A tryptophan on a β-strand, its broad indole ring flanked by other aromatic side chains, marked this site on the major exported protein of Betaproteobacteria. Every structure and outcome described here was predicted by computation, and none came from an assay.

The target, possibly one domain of the protein: MSDVLILDLGATIKGNCTITGYPDKIIVSSFSHNAYLPMGSDAGNTERTMGRAVLSEMSFSKSSDLSTTELFKACTQGTKIGPAKLNIGRVENGVYMNFMTYVMDNAMISQMSCSGGGGIPNDSFSINFTKIKADFTQQKTDSTSKGTGTWNWNLETMKAD

The starting design, a 63-residue minibinder: SMTEEEMERILRKGQRNTRRSLREIARAGYPEEARRAREEADRFFDELFRAMRRFFREEREES

Predicted starting complex, target first:
Amino acid sequence: MSDVLILDLGATIKGNCTITGYPDKIIVSSFSHNAYLPMGSDAGNTERTMGRAVLSEMSFSKSSDLSTTELFKACTQGTKIGPAKLNIGRVENGVYMNFMTYVMDNAMISQMSCSGGGGIPNDSFSINFTKIKADFTQQKTDSTSKGTGTWNWNLETMKAD
Amino acid sequence: SMTEEEMERILRKGQRNTRRSLREIARAGYPEEARRAREEADRFFDELFRAMRRFFREEREES
């Protein structure tokens, strides 16, 4: 069974997901946790200023879907999405089973592109955030959660909470 | 169900991608910034792996 990745960007950025419990969410093909090194420059300044490198970005790939135009809009307008959730799970016996959720605070779309090469176009986009939480979950056959583990990382202090 | 090894594989891919990105930043002329960021990234993933392993250990002990 392959992993299934479901991205929840709130009610205004909807995708084509039809999985029970996740209607209209965004199915992504891959994700990566990126190091991000902010670069600042001033008008009239000939020297670039490098900010502190942080782990404040995730990048995603997906087939283009209903979310494509809203992702472009959110990126160009600097829309504040609020919490963004990446669910990592698997389909077992026809039912989606979630095993991990990343929750990204103060999410914004920092990059969006769409490319084609025949067939359905592919989107590539990134989410910048200020804090990330990881929830680990195992579910029993009777659909009850056995337990959860929680981990937080505070990007302002670069320490686990 | 997801095993500890499968979850670790997923998280390790994230760590490898981060390290690759930092190597590219170093090659682009920012080696000290990339080095400091690598140290922070290693701490980030060390803590994440520790939390994941604790979760799966507790699951085994309760069974």

The binder laid two helices across the target's strands. The first ran from target Phe99 and Met100 toward His33 and Ala35, while the second covered the tryptophan, Trp151, and its neighbors Trp153 and Phe136. Each step mutated the running best, which was replaced only when a variant improved on it.

## Step 1: Positions 14 and 59

Computationally, the binder carrying G14P and E59L bound favorably compared with the starting design. In the first helix, Gly14 had only grazed target His33, whereas proline rested against target Phe31. In the second, Leu59 kept glutamate's contact with target Gln138 and also reached Lys146. Added nonpolar surface at either position may have helped, and both mutations were carried forward.

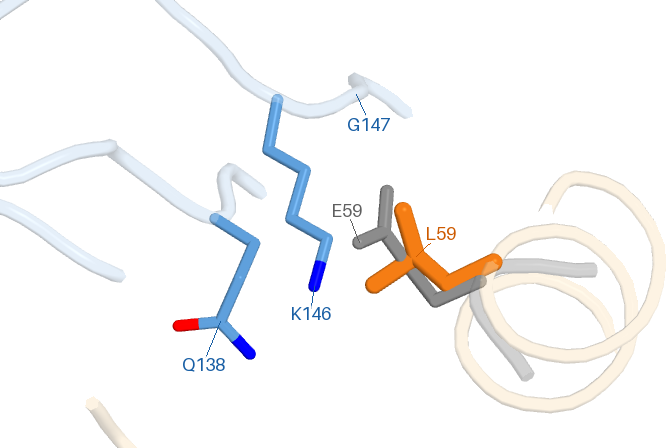
E59L beside target Gln138, Lys146 and Gly147, with the old side chain gray, the new one orange and target residues blue. Here and below, any dashes link polar atoms that lie close in one sampled model; some don't hold up in repeat predictions, and the text doesn't count them.

## Step 2: Positions 22, 25, 44 and 51

Predicted binding by the L22D, I25L, F44A and A51L variant trailed that of the running best. Phe44 had nestled among target His33, Leu55, Ile132, Trp151 and Trp153; alanine reached only Trp153. Asp22 loosened from target Ala35, and Leu25 lost its hold on Ala35 and Leu37. These losses probably outweighed Leu51's new contact with target Phe136, and the set was dropped.

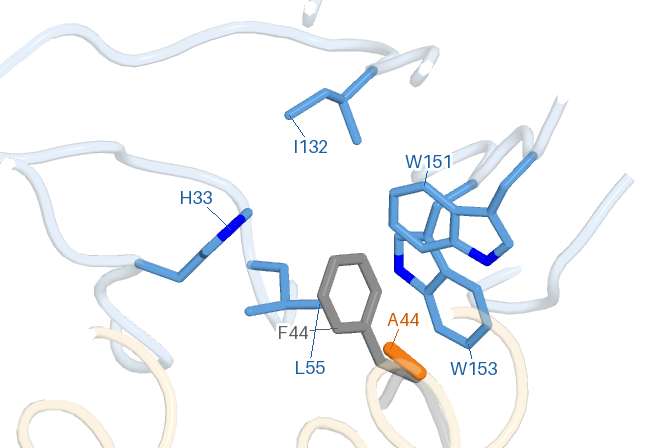
F44A among target His33, Leu55, Ile132, Trp151 and Trp153.

## Step 3: Positions 55 and 59

F55P with L59F was a probable severe impairment, and was discarded. Phe55 had lain across the target strands bearing Phe136 to Gln138 and Gly147 to Gly149, with Leu59 alongside. The variant could not be placed reliably. Proline removes that broad ring and tends to break helices, a plausible cause, although L59F may have contributed.

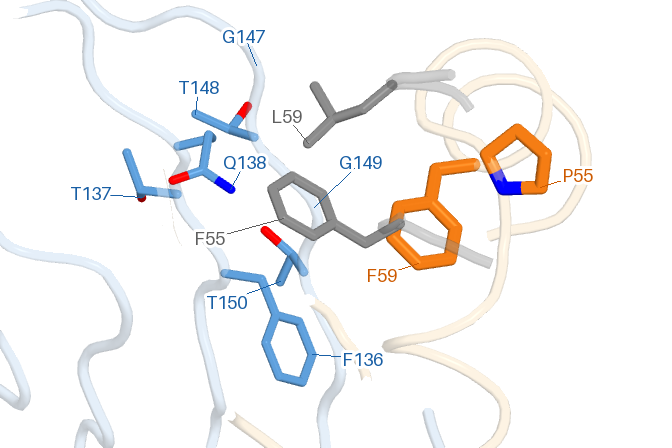
F55P and L59F laid onto the earlier design's pose, near target Phe136 to Gln138 and Gly147 to Thr150.

## Step 4: Position 9

In the model, the binder carrying R9Y bound comparably to the running best. Tyrosine removed a positive charge close to target Arg90 and touched target Met1, but binder Ile25 lost its contacts with target Ala35 and Leu37. Gains and losses may have cancelled, and Arg9 stayed.

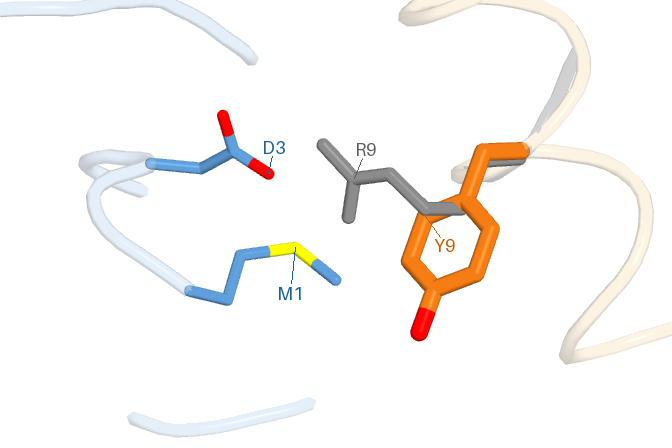
R9Y near target Met1 and Asp3.

## Step 5: Positions 40 and 44

Computed binding by the E40V and F44M variant resembled that of the running best. Met44 held target His33, Trp151 and Trp153 but gave up Leu55 and Ile132. Val40 kept target Met158 and picked up Leu55, perhaps compensating. A flexible hydrophobic chain could apparently stand in for the ring in this pairing, but neither mutation was adopted.

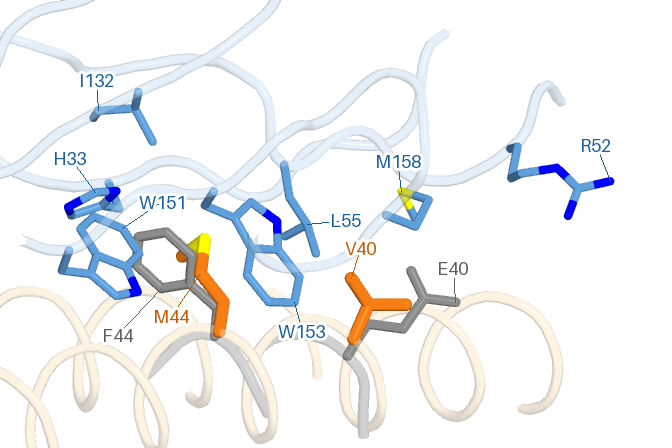
F44M and E40V near target His33, Leu55, Trp151, Trp153 and Met158.

## Step 6: Positions 2, 18, 43 and 51

M2Y, T18Y, R43E and A51W together were predicted to impair binding greatly. Met2 had rested on target Arg90 and Phe99, Thr18 had hydrogen-bonded to the backbone of target His33, and Arg43 and Ala51 had touched target Trp153 and Trp151, respectively. No dependable complex emerged, and the set was abandoned. Large rings replacing the small residues at 18 and 51 may have crowded the interface.

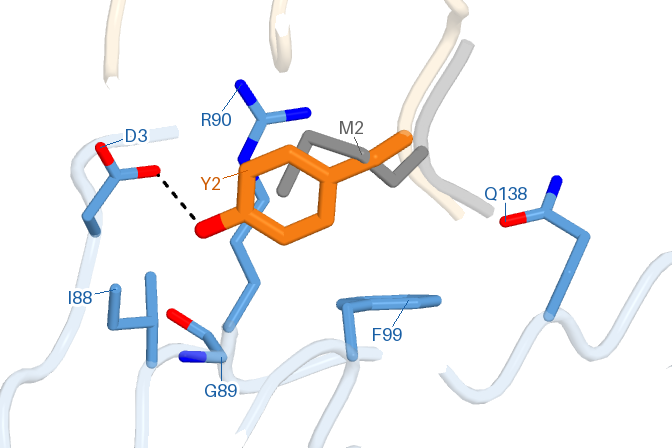
M2Y near target Asp3, Arg90, Phe99 and Gln138.

## Step 7: Positions 21 and 62

Computationally, the binder carrying S21Q and E62S compared favorably with the running best. Ser21 had scarcely reached target Ala35; the longer glutamine lay against it and hydrogen-bonded to its backbone. Position 62 made no lasting contact before or after, so Gln21 seemed the likelier source of the gain. Both were kept.

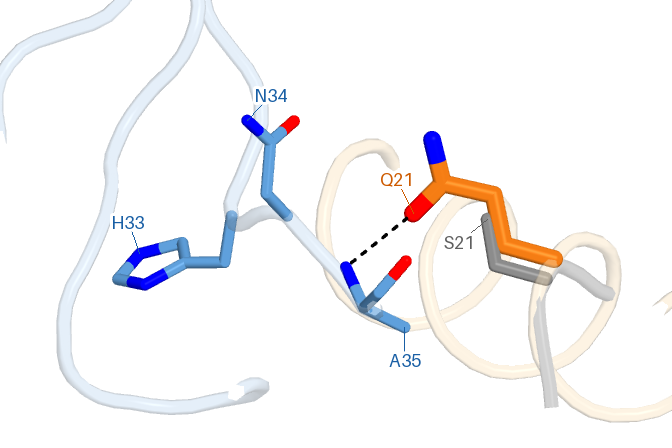
S21Q beside target His33, Asn34 and Ala35.

## Step 8: Positions 2, 11, 37 and 45

Predicted binding by the M2R, L11N, A37D and F45Y variant fell far behind that of the running best, which stood. The original residues had touched target Phe99, Met100, Gly51 and His33, respectively, and the variant found no convincing placement. Burying polar or charged groups where nonpolar ones had been was probably costly, though no single mutation could be blamed.

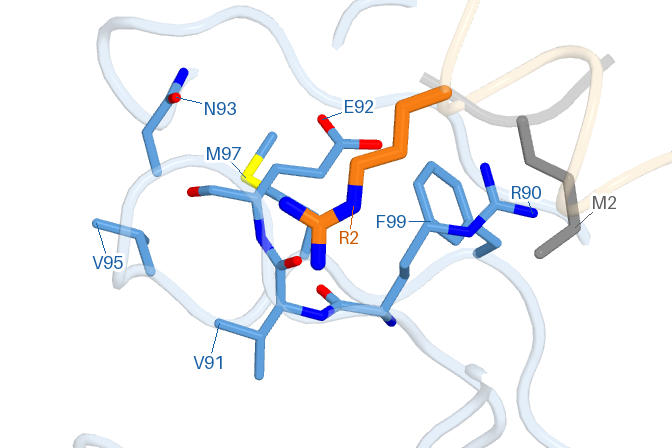
M2R laid onto the earlier design's pose, near target Arg90, Glu92 and Phe99.

## Step 9: Positions 45 and 48

F45V with L48N was a probable impairment, and was set aside. Val45 retained little of phenylalanine's contact with target His33. Asn48 kept leucine's contact with target Trp151 and formed hydrogen bonds to it and to Tyr102. Those bonds may not have repaid the cost of removing water from an amide in such aromatic surroundings.

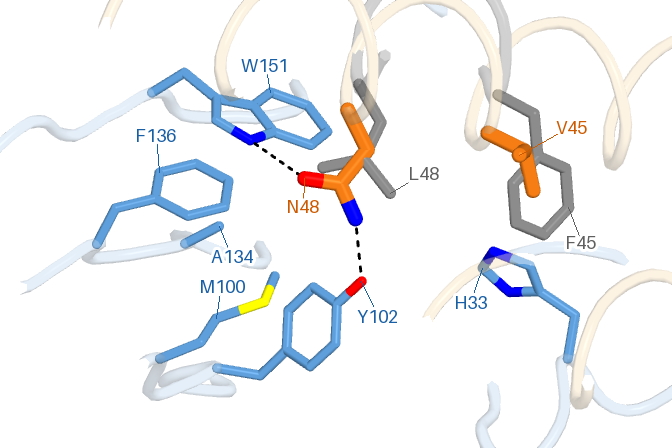
L48N and F45V near target His33, Tyr102, Phe136 and Trp151.

## Step 10: Positions 2 and 40

As modelled, the binder carrying M2Y and E40K bound unfavorably compared with the running best. Tyr2 kept target Phe99 and added hydrogen bonds to target Asp3 and the Gly89 backbone, while Lys40 still touched target Met158. The contacts did not explain the decline, although lysine brought a positive charge to the neighborhood of target Arg52. Neither was retained.

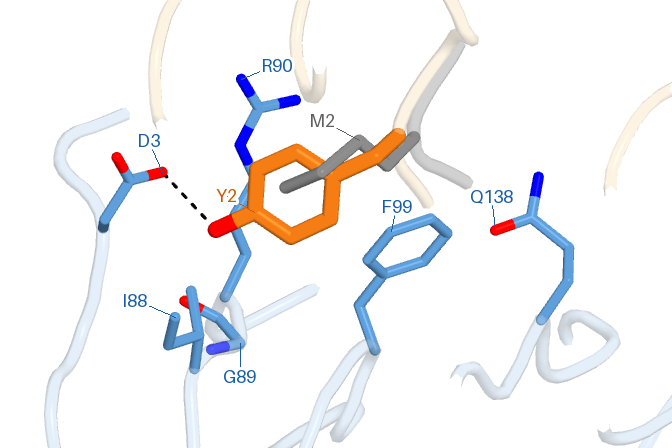
M2Y among target Asp3, Gly89, Arg90, Phe99 and Gln138.

## Step 11: Positions 7, 18, 19 and 45

Computed binding by the M7L, T18A, R19L and F45E variant surpassed that of the running best. Leu7 traded target Phe99 for Met100 while keeping Phe136, and binder Leu11 gained target Tyr102. Ala18 exchanged a hydrogen bond for simple contact with target His33, Glu45 let go of His33, and position 19 remained off the interface. A snugger first helix might explain the gain. All four went forward, showing that Phe45 was dispensable in this combination.

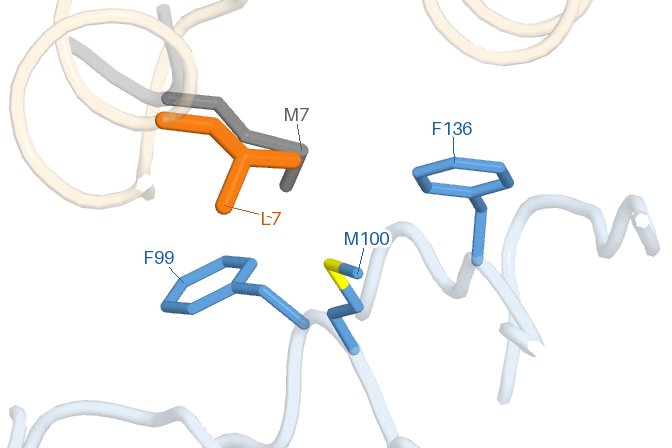
M7L beside target Phe99, Met100 and Phe136.

## Step 12: Positions 6 and 59

E6Q with L59V was a probable wash. Gln6 replaced glutamate's salt bridge to target Arg90 with a hydrogen bond, and the shorter Val59 kept target Gln138 but lost Lys146. Neither the salt bridge nor the extra reach appeared essential, and the running best stayed unchanged.

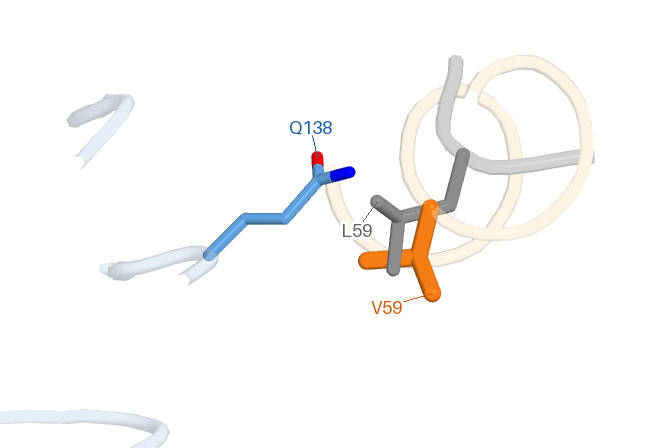
L59V beside target Gln138, with the old binder laid onto the new pose.

## Step 13: Positions 40 and 51

Computationally, the binder carrying E40K and A51M bound far less favorably than the running best. Glu40 by now formed a salt bridge with target Arg52, and Ala51 sat against target Trp151. The variant's placement was uncertain. Lysine could have turned attraction into repulsion, and methionine may have been too bulky. Both were rejected.

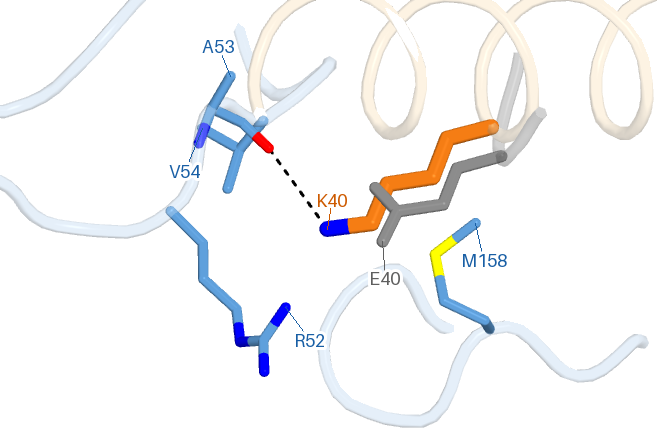
E40K near target Arg52, Ala53, Val54 and Met158.

## Step 14: Positions 11, 30, 47 and 55

Predicted binding by the L11Y, Y30F, E47D and F55Q variant trailed the running best by a wide margin. Leu11 had contacted target Met100 and Tyr102, the loop residue Tyr30 target Leu37 and Met50, and Glu47 both target tryptophans. With no trustworthy complex, the cause stayed open, but losing the ring of Phe55 from around target Phe136 was again a suspect. None was kept.

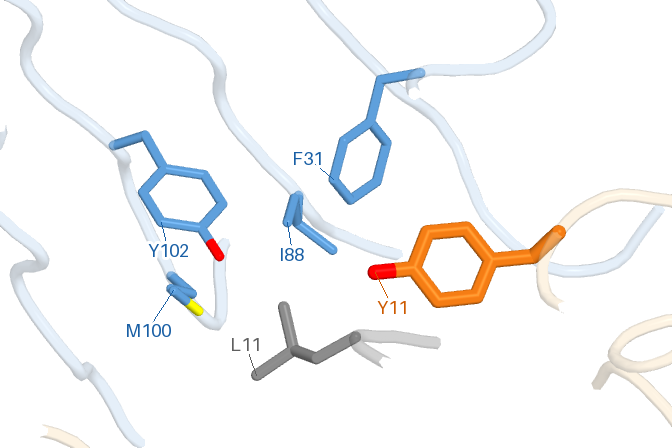
L11Y laid onto the earlier design's pose, near target Phe31, Ile88, Met100 and Tyr102.

## Step 15: Position 41

A41Y was a probable improvement, and was carried forward. Alanine, in the second helix, had touched only target Leu55. Tyrosine kept that contact and extended to target His33, lying against it and forming a hydrogen bond. Made alone, this mutation earned the credit, apparently by filling spare room with a ring whose hydroxyl found a partner.

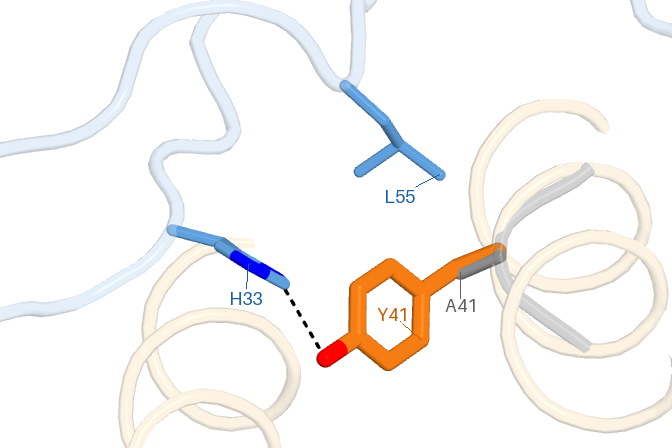
A41Y beside target His33 and Leu55.

## Step 16: Positions 2, 17, 18 and 40

In the model, the binder carrying M2V, N17R, A18F and E40Y bound much less favorably than the running best. Val2 preserved methionine's contacts, Arg17 moved its hydrogen bond from the target His33 backbone to Ser32, and Phe18 spread over target Asn34, Ala35 and Val54. Tyr40 gained target Gly51 but forfeited the Arg52 salt bridge. Binder Ile10 also lost target Phe31 and Ile88, suggesting that added bulk had unseated the first helix. The set was dropped.

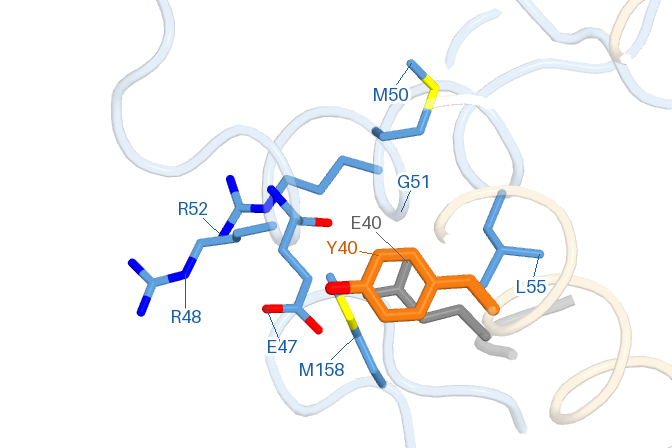
E40Y near target Gly51, Arg52, Leu55 and Met158.

## The design and its site

The best design overall came from step 15 and combined M7L, G14P, T18A, R19L, S21Q, A41Y, F45E, E59L and E62S. Its interface was modelled with confidence, and it was predicted to bind far better than the starting design.

Its sequence: SMTEEELERILRKPQRNALRQLREIARAGYPEEARRAREEYDRFEDELFRAMRRFFRELRESS

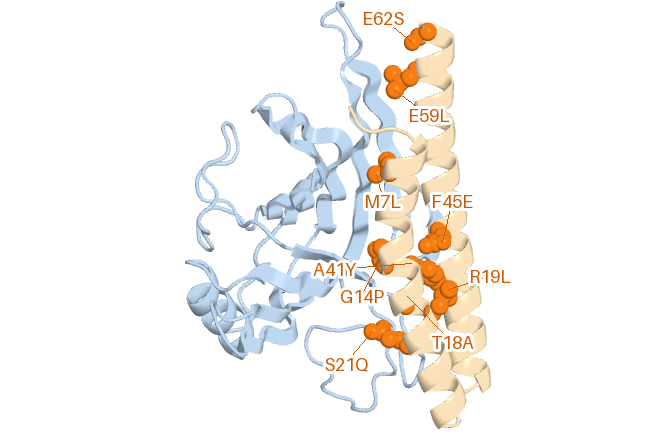
The whole final complex, with the target pale blue, the binder pale orange and side chains that differ from the start as orange spheres.

The predictions favored a hydrophobic core edged with hydrogen bonds. On the binder's second helix, that meant a large nonpolar residue at 44 against target Trp151 and Trp153, leucine at 48 and alanine at 51 over Trp151, and phenylalanine at 55 beside target Phe136. On the first, Leu7, Ile10, Leu11 and Pro14 covered the patch around target Met100 and Phe31. At the edges, the models favored Tyr41 reaching target His33, Gln21 bonding to the target Ala35 backbone, and glutamate at 40 facing target Arg52, although valine there was tolerated alongside Met44.

The features to avoid were inferred from combined mutations, and so were less certain: alanine at 44, loss of the ring at 55, polar residues at 11 or 48, bulk at 18 or 51, lysine at 40, and replacement of Met2. Extra contacts alone did not ensure better predicted binding.